Interviewer: The target is the CHY zinc finger from Corynebacterium: MAPAPSPRPAIHGVDVDPYGRCCHYRSSVDVIANRCATCNAWWACYQCHEQCADHPFGTVSVDADNTILCGVCGITMGYVLYARTHSCPHCGHGFNPGCALHKELYFHT

The starting binder is: MKKLSLSEDRRIIRRWIRRFERVLRRSGKDSAEARIIYQWLVRRLRIFLSEFGEEPEANRFGRRSLRELERLLESQ

Predicted complex (target, then binder):
Amino acid sequence: MAPAPSPRPAIHGVDVDPYGRCCHYRSSVDVIANRCATCNAWWACYQCHEQCADHPFGTVSVDADNTILCGVCGITMGYVLYARTHSCPHCGHGFNPGCALHKELYFHT
Amino acid sequence: MKKLSLSEDRRIIRRWIRRFERVLRRSGKDSAEARIIYQWLVRRLRIFLSEFGEEPEANRFGRRSLRELERLLESQ
Repeated sequence: MAPAPSPRPAIHGVDVDPYGRCCHYRSSVDVIANRCATCNAWWACYQCHEQCADHPFGTVSVDADNTILCGVCGITMGYVLYARTHSCPHCGHGFNPGCALHKELYFHT
Repeated sequence: MKKLSLSEDRRIIRRWIRRFERVLRRSGKDSAEARIIYQWLVRRLRIFLSEFGEEPEANRFGRRSLRELERLLESQ
């Protein structure tokens, strides 16, 4: 028995592919999306939000749940779990290690 | 998802400039909210000029808007 796949939340951005990779970051590991607290939408990258949104990016707490989305399998996680891993804890797909350098664009303490 | 059209982007920019002016009056230029809006507007206007600046009317709007932001900030 195969479970029916749940729809992955939509990932917003410019030229976003099925795995959440946008025109700005297109490597095999550029598959995470961040949630904007203002619009409550998932964004492929910060530049995508800058180009498309009608508001400044709303940061989320580093302690909040469900703030990072794996574009491959659709699970969500918080910053603390994301920061401890280099791959999705559910599907194993690798994450871009450089994304951690952008913490302050997406999160507040 | 589609990038914003020229008319949508101008409307959004005007709306956020008015909000910036209100935040400056209420909270001052050193407030976190004023700084966030200012930085976002500058980047928004640079994108606007990159996307639409070959049209003379759009170019004039973008450059005038940047000067207005600077004037508002300096009047504090």

Designer: Every structure and binding outcome here is computed rather than measured.

Interviewer: Does R15H/R44N weaken or strengthen predicted binding?

Designer: It weakens it greatly. Binder R15 forms a salt bridge with target D54, and R44 hydrogen-bonds to the backbone of target E50 and Q51. The shorter replacements may lack that reach, but the variant has no reliable placement to inspect.

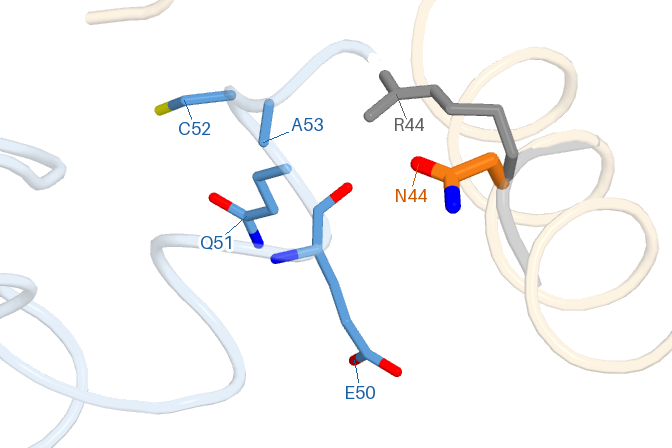
R44N on the earlier pose, with the old side chain gray, the new one orange and target residues E50 to A53 blue. Here and below, any dashes link polar atoms that lie close in one sampled model; the text goes by what most predictions agree on, which may be fewer bonds.

Interviewer: Is R26A/I47L/L73R a predicted improvement or a regression?

Designer: An improvement, and the new baseline. Binder I47 rests against target E50 and Q51, whereas L47 only grazes E50. Positions 26 and 73 make no lasting contact. The binder's opening loop gains contacts, including a backbone hydrogen bond from L4 to target Q51, while its second helix loses some. No single mutation can take the credit.

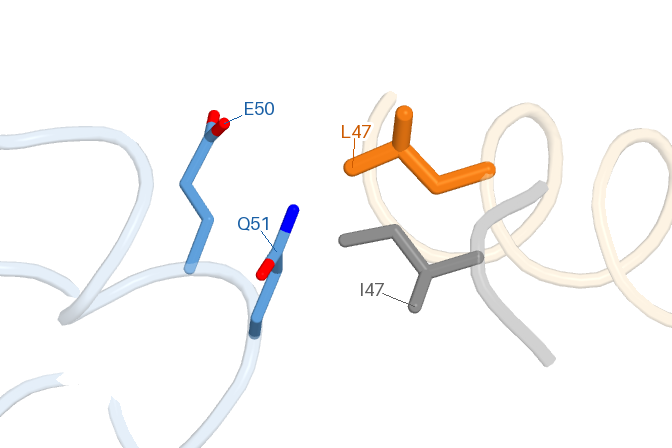
I47L beside target E50 and Q51.

Interviewer: Is M1F/K2E/L47E expected to bind less or more avidly?

Designer: Far less avidly, with no dependable pose. Binder M1 nestles among target H12, G13, W43 and C52, where a rigid ring may fit poorly. K2 only brushes target C52, and a glutamate at 47 might repel target E50.

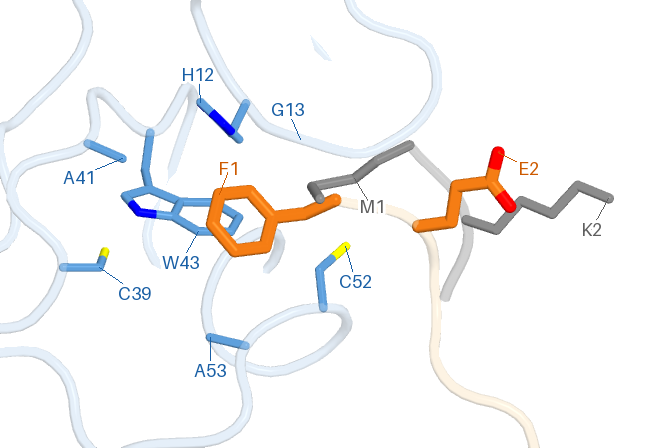
M1F and K2E on the earlier pose, near target H12, G13, W43 and C52.

Interviewer: Assume L4F/W40M is introduced. Is binding predicted to drop?

Designer: Yes, sharply, and the docking becomes uncertain. Binder L4 lies against target Q51 and C52, and W40 covers target D54, H55 and P56. Phenylalanine may crowd the first site, or methionine may miss the ring's flat surface at the second.

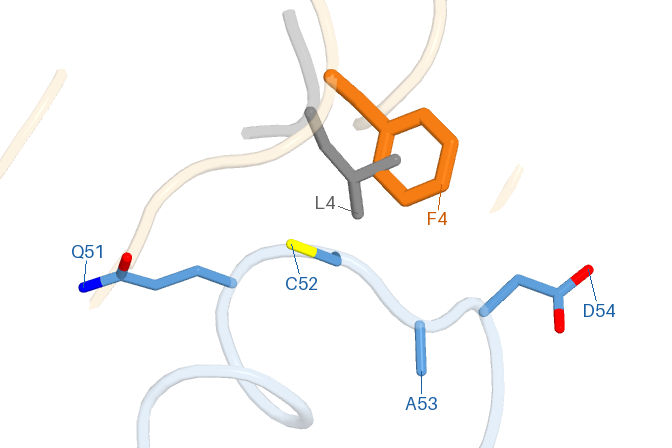
L4F on the earlier pose, beside target Q51 to D54.

Interviewer: Does L4E/R44L make the modelled association less stable?

Designer: Yes, much less, with no clear binding mode. The binder trades its nonpolar contact at position 4 for a charge. Leucine's side chain also cannot make the hydrogen bond that R44 now gives to the backbone of target A53.

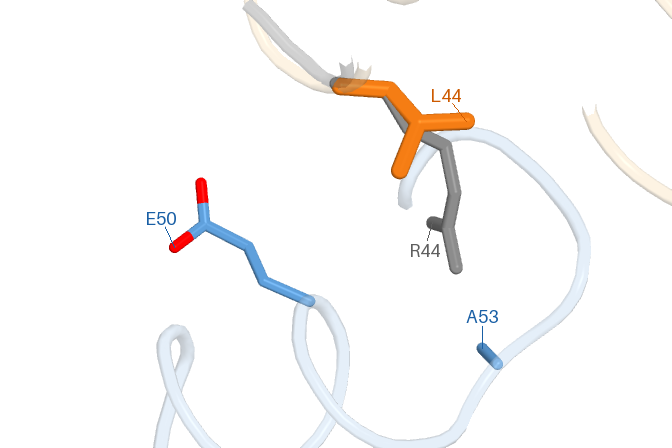
R44L on the earlier pose, near target E50 and A53.

Interviewer: What is the predicted net effect of W16N/R43H?

Designer: A large loss, without a trustworthy pose. Binder W16 hydrogen-bonds to the backbone of target D54 and leans on H55 and P56, while R43 pairs with target E50. Asparagine offers far less surface, and histidine is short and mostly uncharged.

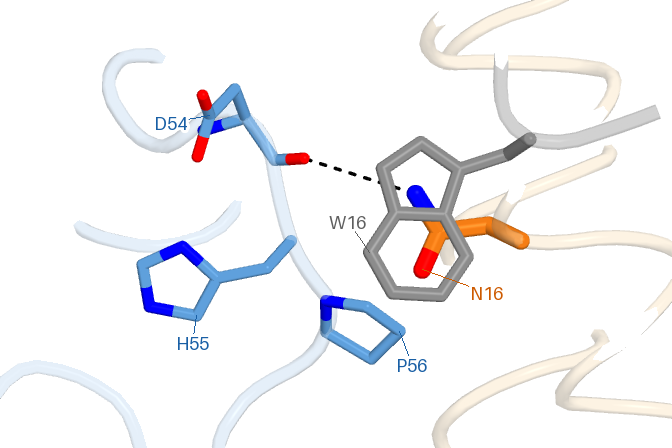
W16N beside target D54, H55 and P56.

Interviewer: Does L4Y/R43K/L47F strengthen or weaken modelled binding?

Designer: It weakens it greatly. Binder K43 keeps the salt bridge to target E50, and F47 reaches target Q51. Y4 hydrogen-bonds to the backbone of target C52, but loses leucine's packing and its bond to Q51. M1 also loses its backbone bond to target G13, so a disturbed binder loop is a plausible cause.

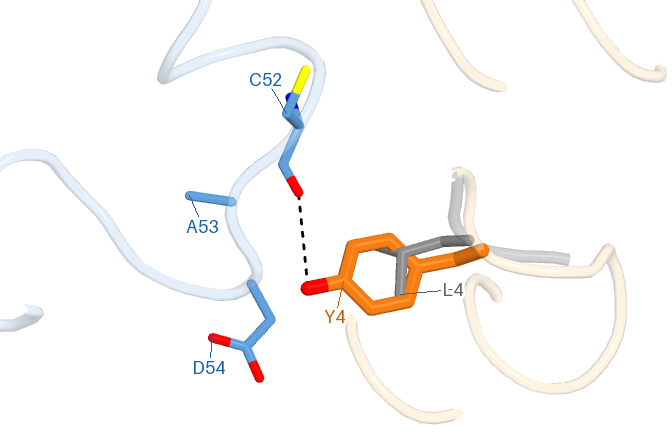
L4Y near target C52, A53 and D54, with the old binder laid onto the new pose.

Interviewer: Is A32S/F52Y/E54D predicted to improve on the baseline or regress?

Designer: It regresses. None of these binder positions holds a contact before or after, yet M1 loses packing on target G13, L4 loses packing on Q51, and R44 loses its bond to A53. The effect seems indirect.

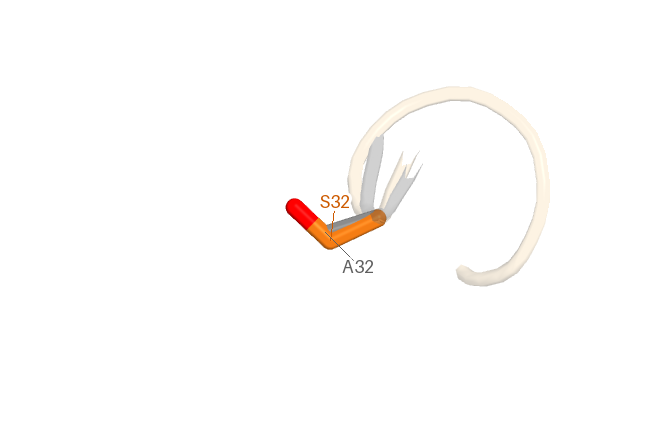
A32S, with the old binder laid onto the new pose and no target residue close enough to draw.

Interviewer: Would K2F/L4M bind less or more avidly, as predicted?

Designer: Far less avidly, and its placement is unresolved. Binder K2 hardly meets the target, but L4 sits on target Q51 and C52. Even flexible, nonpolar methionine may not match leucine's branched shape, though K2F could also be responsible.

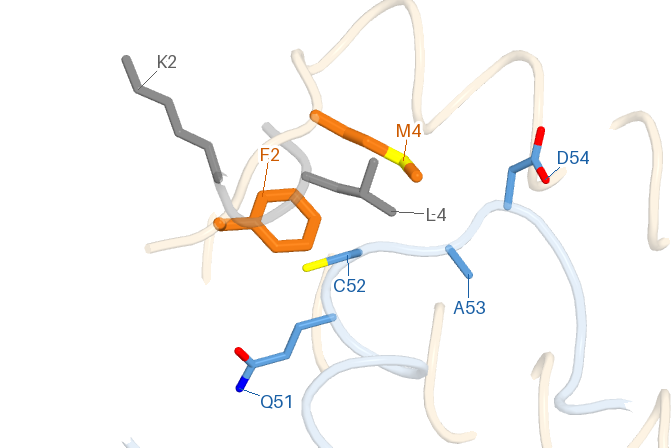
L4M and K2F near target Q51 to D54.

Interviewer: With M1L/L47F, is binding predicted to fall?

Designer: No, it stays about level, so the baseline stands. The pose shifts: binder L1 leaves methionine's site and skims target E50 and Q51, while F47 makes no lasting contact. K2 takes over from L4 in bonding to the Q51 backbone, and W16 gains target T38, which may compensate.

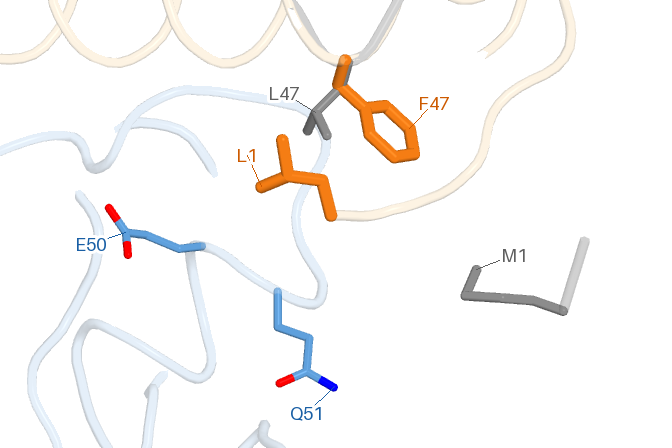
M1L and L47F near target E50 and Q51, with the old binder laid onto the new pose.

Interviewer: Does R15N/W40F destabilize the predicted association?

Designer: No, it becomes more stable, and both mutations join the baseline. Binder N15 gives up the salt bridge to target D54. F40 keeps target H55 and P56 but not D54, and binder I36 regains P56 while R44 loses target A53. These contacts don't explain the gain, but that salt bridge appears dispensable.

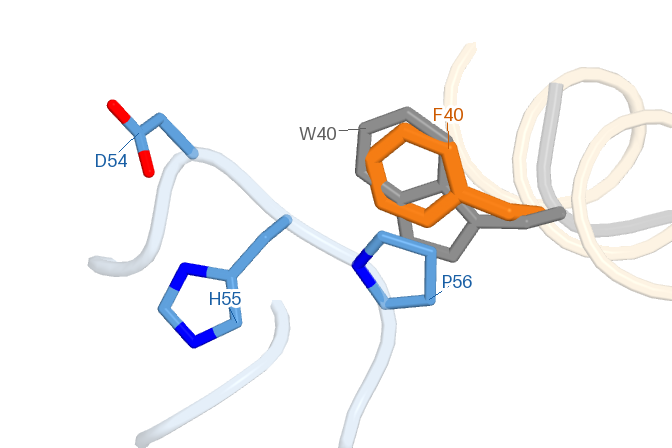
W40F beside target D54, H55 and P56.

Interviewer: What net effect is expected from K3P/F40W?

Designer: A gain, and this becomes the baseline. Binder P3 keeps lysine's contact with target V14, drops Q51, and may stiffen the loop. The larger W40 ring reaches target D54 again, and R44 recovers its bond to A53, although I36 leaves P56. Either mutation could be responsible.

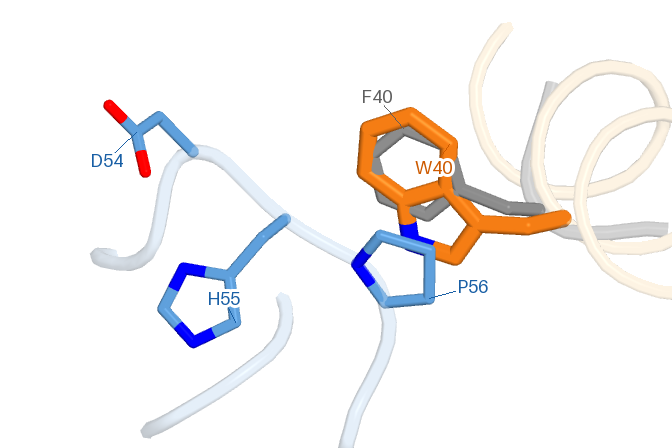
F40W beside target D54, H55 and P56.

Interviewer: Does M1V/N15R/A32R weaken or strengthen computed binding?

Designer: It weakens it greatly. Binder V1 touches the same target residues as methionine, R15 restores the salt bridge to target D54, and R32 stays clear of the target. The contacts don't account for this loss.

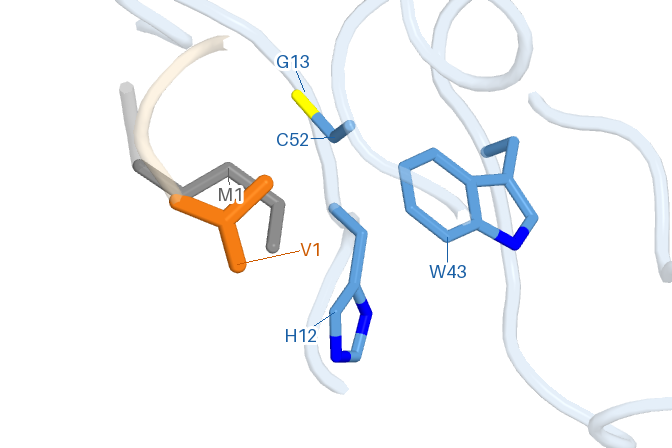
M1V among target H12, G13, W43 and C52.

Interviewer: Is M1V/I12A a predicted improvement or a regression?

Designer: A large regression, with no convincing pose. Both binder side chains shrink, which could loosen position 1 near target W43 and remove the packing of I12 against target D54.

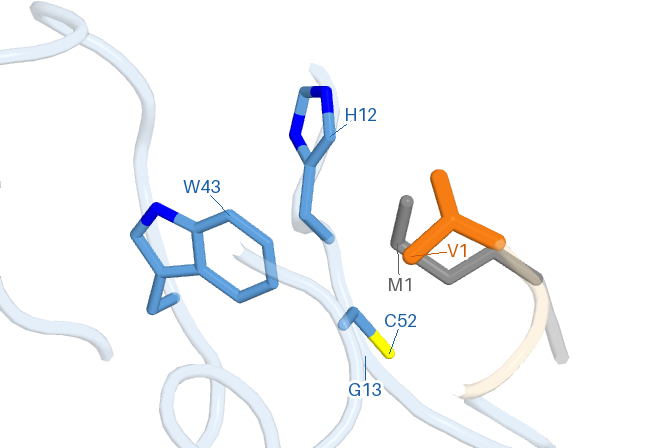
M1V near target H12, G13, W43 and C52.

Interviewer: Should we expect W16H/R43V to bind less or more avidly?

Designer: Far less avidly, and the complex is poorly defined. Histidine offers a smaller ring than binder W16 to target H55 and P56, and valine cannot pair with target E50. As both positions change together again, their shares are unknown.

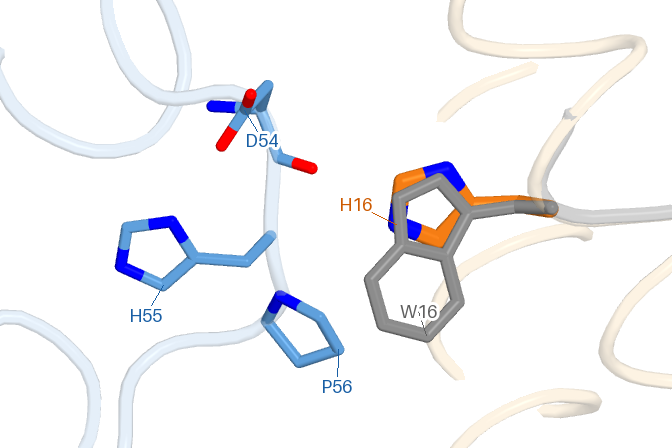
W16H on the earlier pose, beside target D54, H55 and P56.

Interviewer: Suppose we make M1V/N15R/R35Q. Is binding predicted to drop?

Designer: Yes, steeply. Binder V1 keeps target G13 and C52 but loses H12 and W43. R15 bridges to target D54 again, and position 35 has no steady contact either way. All the M1V variants fare badly, suggesting valine is too short, though it is never tested alone.

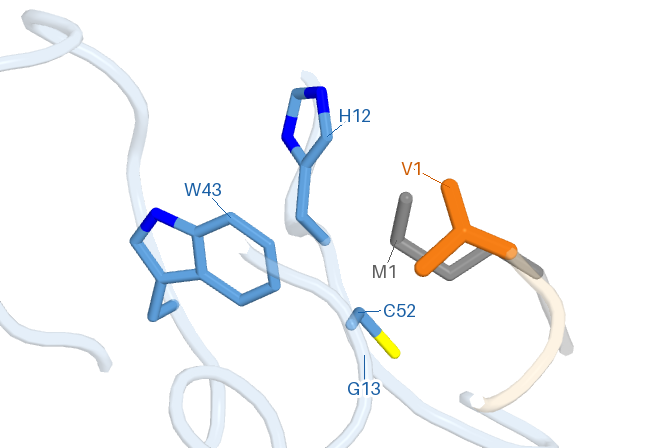
M1V with target H12, G13, W43 and C52.

Interviewer: Which design is best overall?

Designer: The baseline from the K3P/F40W step, carrying K3P/R15N/R26A/I47L/L73R relative to the start. It is predicted to bind far better, with a confidently modelled interface.

Its sequence is: MKPLSLSEDRRIIRNWIRRFERVLRASGKDSAEARIIYQWLVRRLRLFLSEFGEEPEANRFGRRSLRELERLRESQ

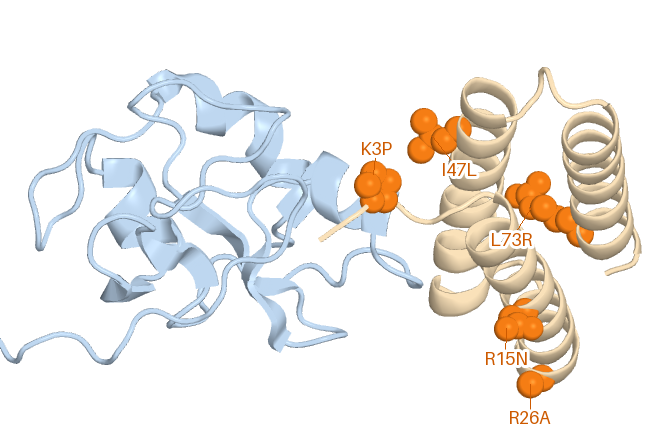
The final complex, with the target pale blue, the binder pale orange and side chains that differ from the start as orange spheres.

Interviewer: What does this target want from a binder?

Designer: The predictions favor a loop with methionine at 1 against target H12, G13, W43 and C52, proline at 3 on V14, and leucine at 4 on Q51 and C52. Backbone hydrogen bonds to G13 and Q51 secure it.

On the binder's helices, they favor isoleucine at 12 against target D54, tryptophan at 16 and an aromatic ring at 40 over H55 and P56, and arginines at 43 and 44 for E50 and the A53 backbone. Position 15 needs no salt bridge.

With the caution that mutations always come in groups, the predictions argue against valine or phenylalanine at 1, replacing L4, shrinking I12 or W16, and removing the positive charge at 43 or 44.